The target is the DNA mismatch repair protein MutT from Sporolactobacillaceae: MIRVDVAYAIILDEKQEKILMVENNRGNHNEWSLPGGEREKGETLEEAVTREVQEETGLAVEVGDVFSVNETFLDEQTHALFITMWANITGGTQEIQRPEEILAIEWKSLEEADRLMPYFPNGISALIQKHSNAVYHFESKV

The starting design is a 65-residue minibinder: MDKSEIQALRQFLAQMRKMMRENGIPEEEIDEFQKETLEIYYTSDDDPDDIIELLKEMVEEKVAQ

Folding the sequences together gives this model.
């Protein structure tokens, strides 16, 4: 069984009306997602989110609590967890860092984000409205 | 399978299930259709993105019945 952890950042603007998204280069068709990517061996969730946001958008963030966990089995051998973490911008300059992988960085309305991310039941906007939040606590690393 | 491929397949499956529910297809039939689409996806030799486009057409045909 292959375990895959993908860590994403949910970042809202100050008015909490828009969410930061990236357009991923897929060749034949492109796809919008939250900034994020696969957690690397030895990384905490906080480290993975911080690294991926910087690598994709140039922004520095402070990572907060868990927003959501989505789970799926992609096949008989692959079990994926998608962990979305709250994050706030603390610095950096919004700029595409990996143009071969990321085509655009854009603040999307919540309505558009719901359309772009069908894997959130009832839309990501509904989870935001009910203040979806679970404590994230890093205990230790050996 | 890299992050981009995982995300694409995930998005397709979520969109497929949403479309089928909106057209009144019961969960049991959706689960069976998903199994069929995943079998095609993992057994094809073609580019994963080209396969996803084919699978989207299959979903459209299924919901049009």
């Amino acid at each position: 069984m292959i375990r895959v952890d993908v860590a994403y950042a949910i970042i809202l603007d100050e008015k909490q009306e828009k969410i930061l998204m990236v357009e991923n280069n897929r060749g034949n068709h492109n796809e919008w997602s939250l900034p994020g990517g696969e957690r690397e061996k030895g990384e905490t969730l906080e480290e993975a989110v911080t690294r991926e946001v910087q690598e994709e958008t140039g922004l520095a963030v402070e990572v907060g609590d868990v927003f959501s966990v989505n789970e799926t089995f992609l096949d008989e051998q692959t079990h994926a967890l998608f962990i979305t973490m709250w994050a706030n911008i603390t610095g950096g300059t919004q700029e595409i860092q990996r143009p071969e992988e990321i085509l655009a960085i854009e603040w999307k309305s919540l309505e558009e984000a719901d359309r772009l991310m069908p894997y959130f039941p009832n839309g990501i906007s509904a989870l935001i409205q009910k203040h979806s939040n679970a404590v994230y606590h890093f205990e230790s690393k050996v | 399978m890299d992050k981009s491929e995982i995300q694409a397949l995930r998005q397709f499956l979520a969109q497929m299930r949403k479309m089928m529910r909106e057209n009144g297809i019961p969960e049991e039939e959706i689960d069976e259709f998903q199994k069929e689409t995943l079998e095609i996806y993992y057994t094809s030799d073609d580019d994963p993105d080209d396969i996803i486009e084919l699978l989207k057409e299959m979903v459209e045909e299924k919901v049009a019945q």

The binder's first helix lies across a largely nonpolar target surface formed by Val4, Leu74, Phe82, Pro118 and Tyr119. Its second helix reaches target Leu74 and Asp75, and its third meets a polar target loop carrying Arg26, Asn28 and His29.

Nothing here has been made or tested; all structures and binding effects are computed. Each mutant is compared with the parent, the best design up to that point.

Is there any binding benefit from K3W?

Result: Yes, a large predicted benefit. Binder Lys3, near the start of helix 1, touches only target Gly37, whereas tryptophan also reaches Val6 and Glu38. Its broad ring probably covers this patch better than a slender lysine can. Nearby, binder Ile6 shifts from target Phe82 to Thr78. This mutant becomes the parent.

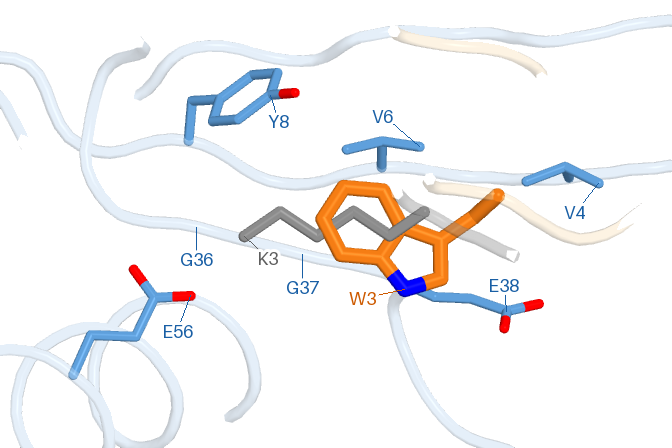
K3W beside target Val6, Gly37 and Glu38, with the old side chain gray, the new one orange and target residues blue. Throughout, dashed lines are the polar contacts of just the one model drawn; a bond that most other predictions lack is treated as absent in the text.

Do R10Q and K18L together reduce binding to the target?

Result: Yes, predicted binding falls sharply. In helix 1, glutamine keeps binder Arg10's contacts with target Phe82 and Tyr119, while position 18 stays at the fringe, grazing target Pro118. Arginine's charged, flat tip may suit the aromatic rings better, but the edits cannot be judged separately. Both are dropped.

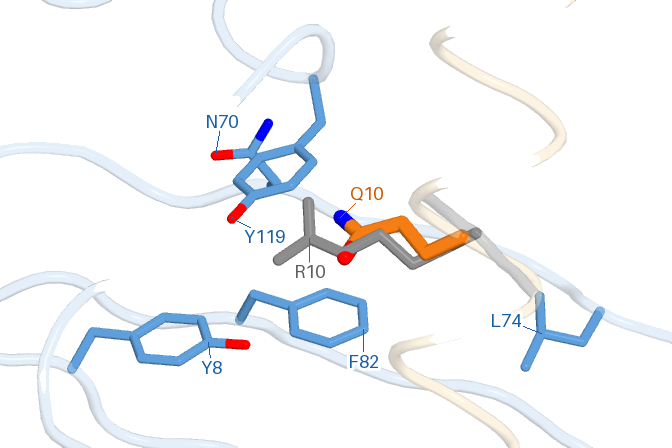
R10Q with target Phe82 and Tyr119.

After A14Y and Y42K, how well does this binder bind?

Result: Probably far less well, and no reliable bound arrangement emerges. Binder Ala14 sits against target Pro118 and Tyr119, where tyrosine may be too bulky. In helix 2, lysine replaces binder Tyr42, which rests on target Asp75 and hydrogen-bonds to it. Either edit could be responsible, and neither is kept.

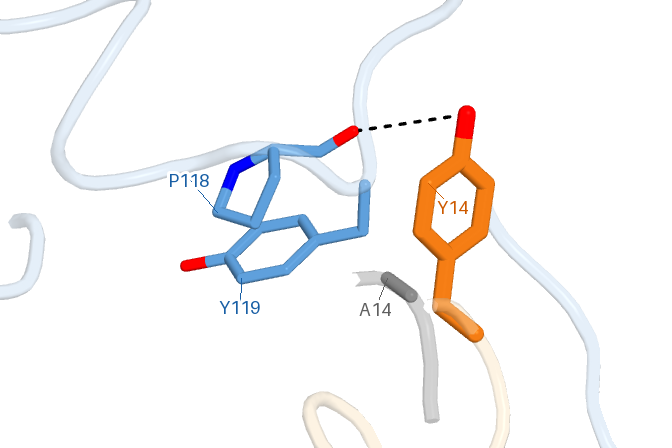
A14Y with target Pro118 and Tyr119.

Does the pair I6T and L13I weaken or strengthen the binder's grip?

Result: It is predicted to weaken it greatly, leaving the binder's placement uncertain. Binder Ile6 nestles among target Val4, Leu74 and Thr78, while binder Leu13 only brushes Leu74. A smaller, polar threonine plausibly fills the nonpolar site poorly, though the other edit may contribute. The parent stays.

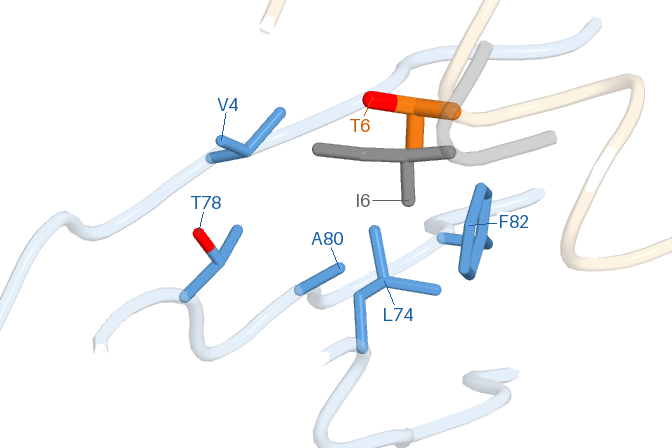
I6T with target Val4, Leu74 and Thr78.

Could Q11F give the binder a tighter hold on the target?

Result: No, the modelled hold is much looser. Binder Gln11, midway along helix 1, lies against target Glu31, Pro118 and Tyr119 and hydrogen-bonds to the backbone of Leu116. Phenylalanine preserves the packing but cannot make that bond, a likely cost. The edit is discarded.

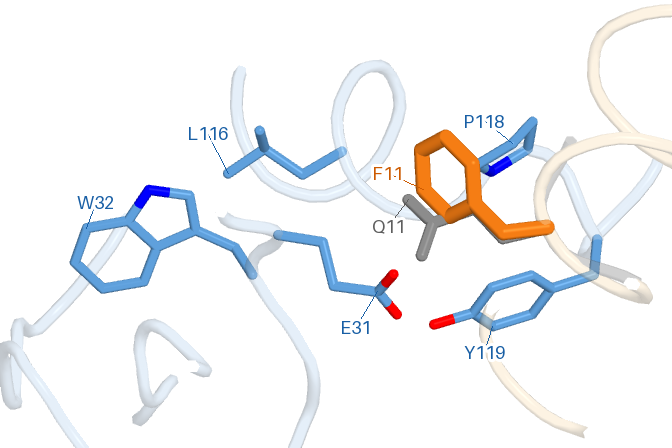
Q11F with target Glu31, Leu116, Pro118 and Tyr119.

Do Q11R and K18Y bring any binding benefit?

Result: None. They are a major predicted liability, with no dependable docking. Arginine can donate hydrogen bonds, but may be too long to reproduce binder Gln11's link to target Leu116. Tyrosine adds bulk where binder Lys18 skims target Asp114 and Pro118. Their separate effects are unknown, and both are left behind.

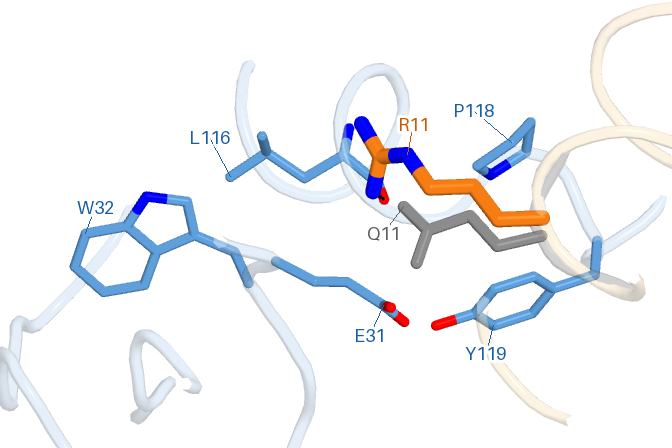
Q11R with target Glu31, Leu116 and Pro118.

Does combining L9V with A14L reduce binding?

Result: Yes, steeply in the prediction, and the complex becomes uncertain. Valine shortens binder Leu9, which leans on target Leu74, and leucine enlarges binder Ala14 against target Pro118 and Tyr119. Crowding at position 14 would also fit the tyrosine mutant, but each carries a second edit. The parent is unchanged.

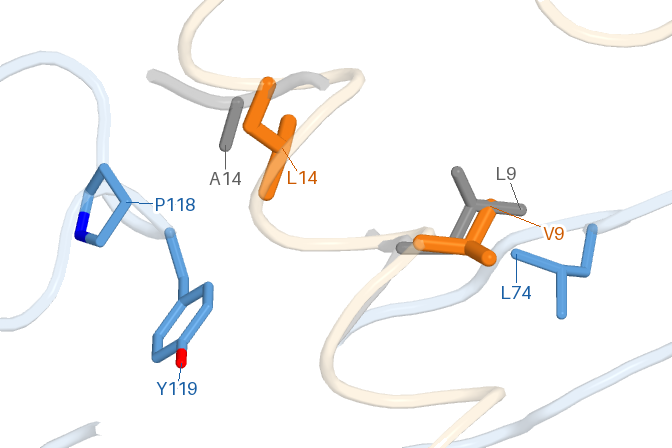
A14L and L9V with target Leu74, Pro118 and Tyr119.

How well does the binder bind after S4K?

Result: Probably about as well as before. Lysine retains binder Ser4's backbone hydrogen bond to target Arg26 and adds a salt bridge to Glu101. However, binder Asp49 moves from target Arg26 to His29, and binder Lys56 loses a hydrogen bond to His29. Gains and losses may cancel, and the parent keeps serine.

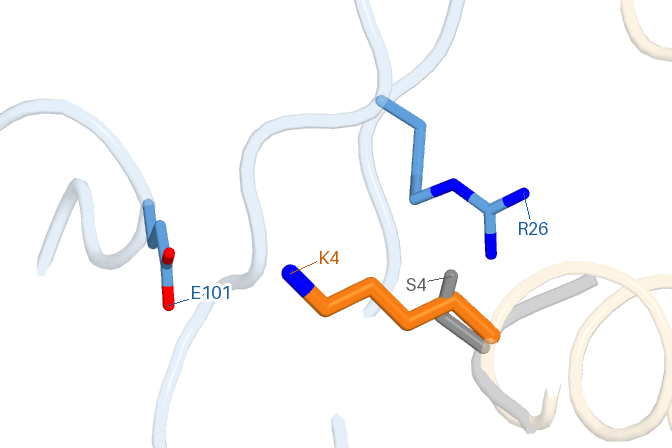
S4K with target Arg26 and Glu101.

Does R10L weaken or strengthen the grip on the target?

Result: It weakens the predicted grip severely, and the binder finds no convincing position. Leucine might seem a natural partner for target Phe82 and Tyr119, but it lacks the reach and charge of binder Arg10. A greasy side chain alone appears insufficient, so arginine stays.

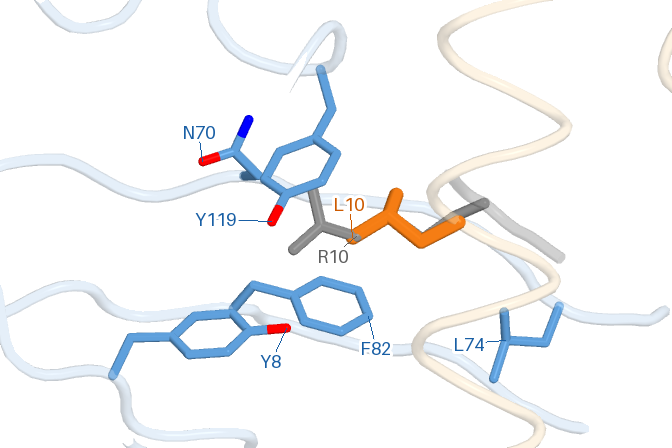
R10L with target Tyr8, Phe82 and Tyr119.

Could R10H tighten the binder's hold?

Result: No, a far looser hold is expected. Histidine still touches target Phe82 and Tyr119, while binder Gln7 trades its hydrogen bond to target Glu31 for bonds to Arg26 and Ser33. Like glutamine and leucine, histidine is shorter than arginine and usually uncharged, suggesting that length, positive charge or both matter. It is not adopted.

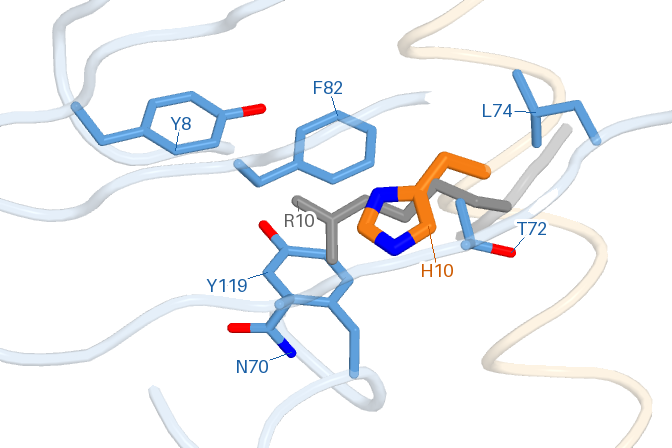
R10H with target Phe82 and Tyr119.

Does Q11Y offer any binding benefit?

Result: None; it is a predicted liability, though milder than phenylalanine. Tyrosine lies against target Glu31, Pro118 and Tyr119 as binder Gln11 does, but its hydroxyl does not restore the bond to the Leu116 backbone. Glutamine's amide seems well placed for that job and is retained.

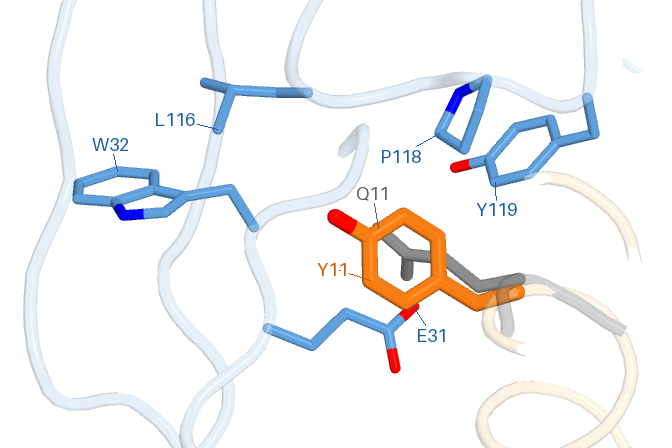
Q11Y with target Leu116, Pro118 and Tyr119.

Does E53K reduce binding to the target?

Result: No, it increases predicted binding. In helix 3, binder Glu53 touches target His29, whereas lysine rests on Asn28. Binder Asp49 now packs against His29 and hydrogen-bonds to it, replacing binder Lys56 as its partner. Reversing a charge beside the binder's acidic Asp49 and Asp50 may help this helix settle against the loop. This mutant is the new parent.

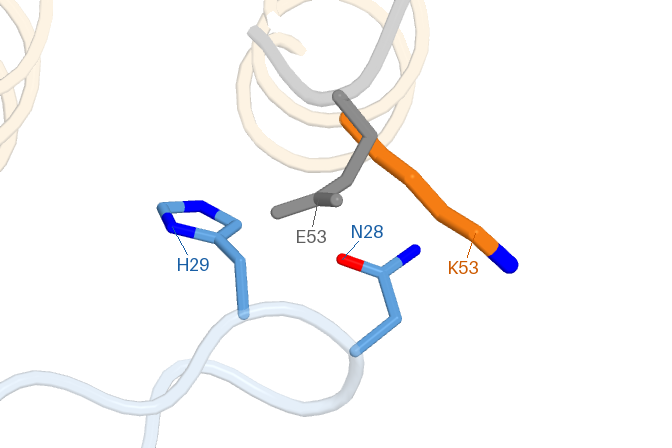
E53K with target Asn28 and His29.

With Q15M in place, how well does the binder bind?

Result: Probably much as before. Binder Gln15 lies against target Pro118 at the edge of the interface, and methionine makes only glancing contact there. The extra hydrophobicity seems to find little to bury, and the edit is not carried forward.

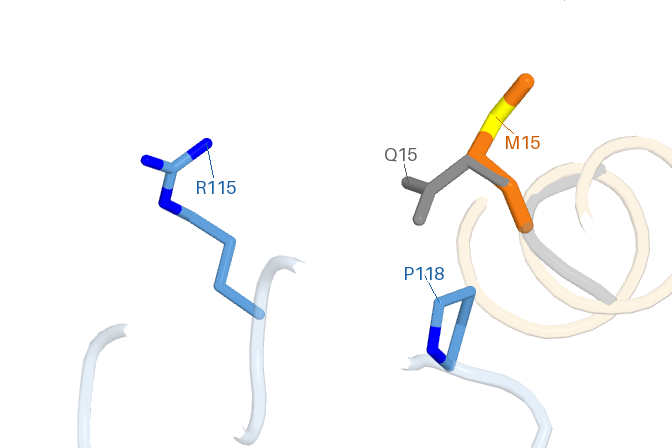
Q15M with target Arg115 and Pro118.

Is the binder's grip weakened or strengthened by I52V?

Result: Weakened, according to the prediction. Valine still meets target His29, as binder Ile52 does from helix 3, but binder Ala8 loses touch with target Arg26. Removing a carbon may loosen the fit around this loop. Isoleucine stays.

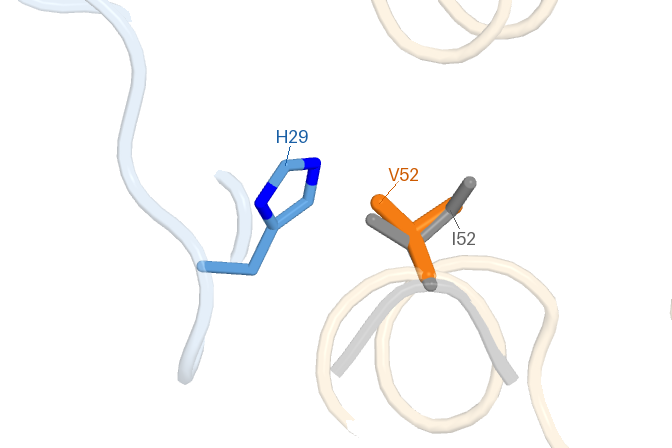
I52V with target His29.

Could I6L give a tighter hold on the target?

Result: No, the computed hold is looser. Leucine keeps binder Ile6's contacts with target Val4 and Leu74 and exchanges Thr78 for Ala80 and Phe82. The contacts alone do not explain the decline; isoleucine's branching may simply fit better. The parent stands.

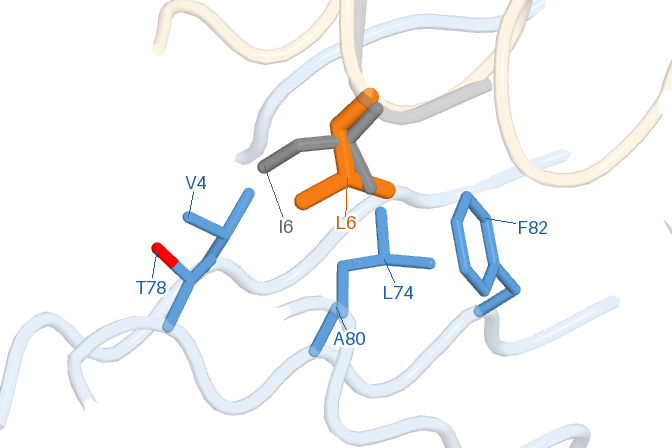
I6L with target Val4, Leu74, Thr78, Ala80 and Phe82.

Is there any binding benefit from S4K together with A8S?

Result: Yes, a predicted benefit. Binder Ala8 rests on target Arg26, whereas serine's hydroxyl hydrogen-bonds to Glu31. Binder Lys4 gives up Ser4's hydrogen bonding to Arg26 and lies against it despite their like charges, and binder Asp49 loses its salt bridge to that arginine. Since S4K alone made little difference on an earlier parent, the serine may drive the gain, but it is never tried by itself. Both edits pass into the new parent.

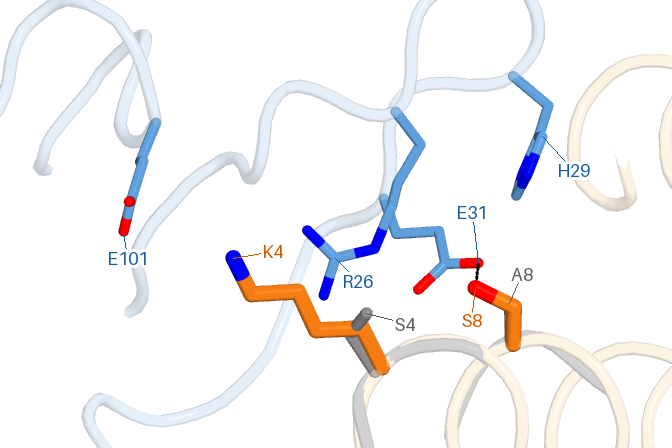
A8S and S4K with target Arg26, Glu31 and Glu101.

Does L9K reduce binding?

Result: Yes, the predicted drop is large. Lysine still reaches target Leu74, but brings a charge to a nonpolar contact that binder Leu9 probably suits better. Binder Asp49 also leaves target Arg26 and His29 and bonds to Asn28 instead. Leucine is kept.

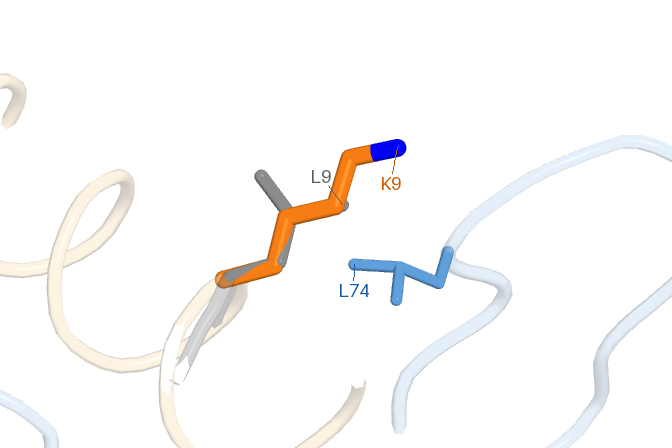
L9K with target Leu74.

After Q7K and K53E, how well does this binder bind?

Result: Probably far less well, with no trustworthy bound structure. Q7K removes the amide through which binder Gln7 hydrogen-bonds to target Tyr8, and K53E undoes an earlier gain beside target Asn28. Earlier designs dock with Glu53, which casts suspicion on Q7K without isolating it. Neither edit is kept.

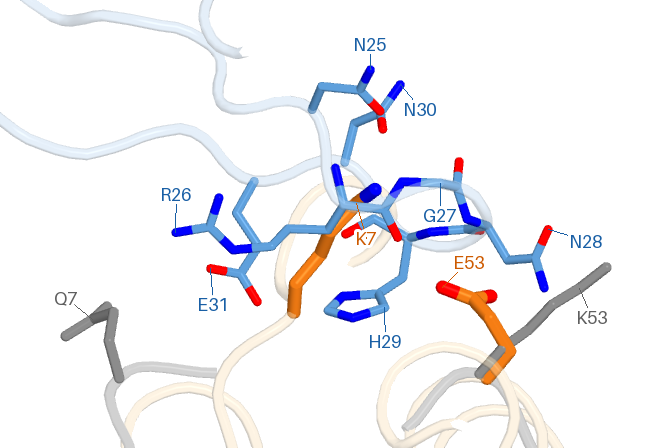
Q7K and K53E, with the mutant laid onto the parent's pose, shown with target Arg26, Asn28, His29 and Glu31.

The best design overall carries K3W, S4K, A8S and E53K. It has a confidently modelled interface and is predicted to bind far better than the start.

Its sequence is: MDWKEIQSLRQFLAQMRKMMRENGIPEEEIDEFQKETLEIYYTSDDDPDDIIKLLKEMVEEKVAQ

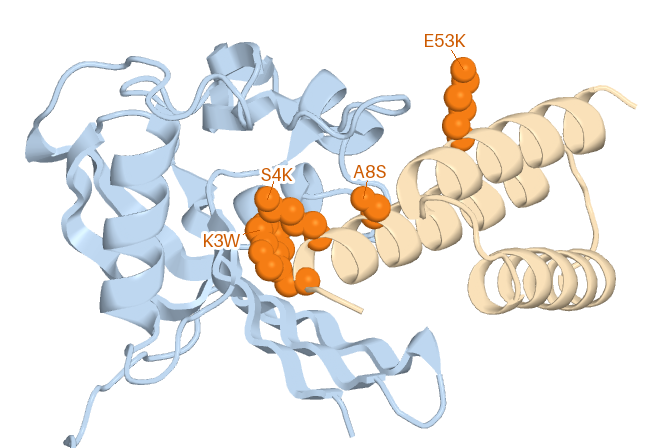
The whole final complex, with the target pale blue, the binder pale orange and the side chains that differ from the start as orange spheres.

Against this target, the predictions favor an interface carried mainly by binder helix 1. They favor tryptophan at position 3, over target Val6, Gly37 and Glu38, with isoleucine at 6 and leucine at 9 against the nonpolar surface around target Leu74. Position 10 does best with a long, positive arginine against target Phe82 and Tyr119, and position 11 with a glutamine that bonds to the target's Leu116 backbone.

At the target's polar loop, they favor binder Ile52 against His29 and Lys53 against Asn28. Binder Ser8, bonding to target Glu31, is favored in combination with Lys4. Binder Gln7, a small Ala14 and Tyr42 also look worth keeping, although they change only in paired edits.

The predictions argue against shortening Arg10 or Ile52, putting an aromatic ring at position 11, placing a charge at 9, or even swapping Ile6 for leucine. A mutant can touch the same target residues as its parent and still fare worse, so the shape and chemistry of each contact deserve as much attention as its presence.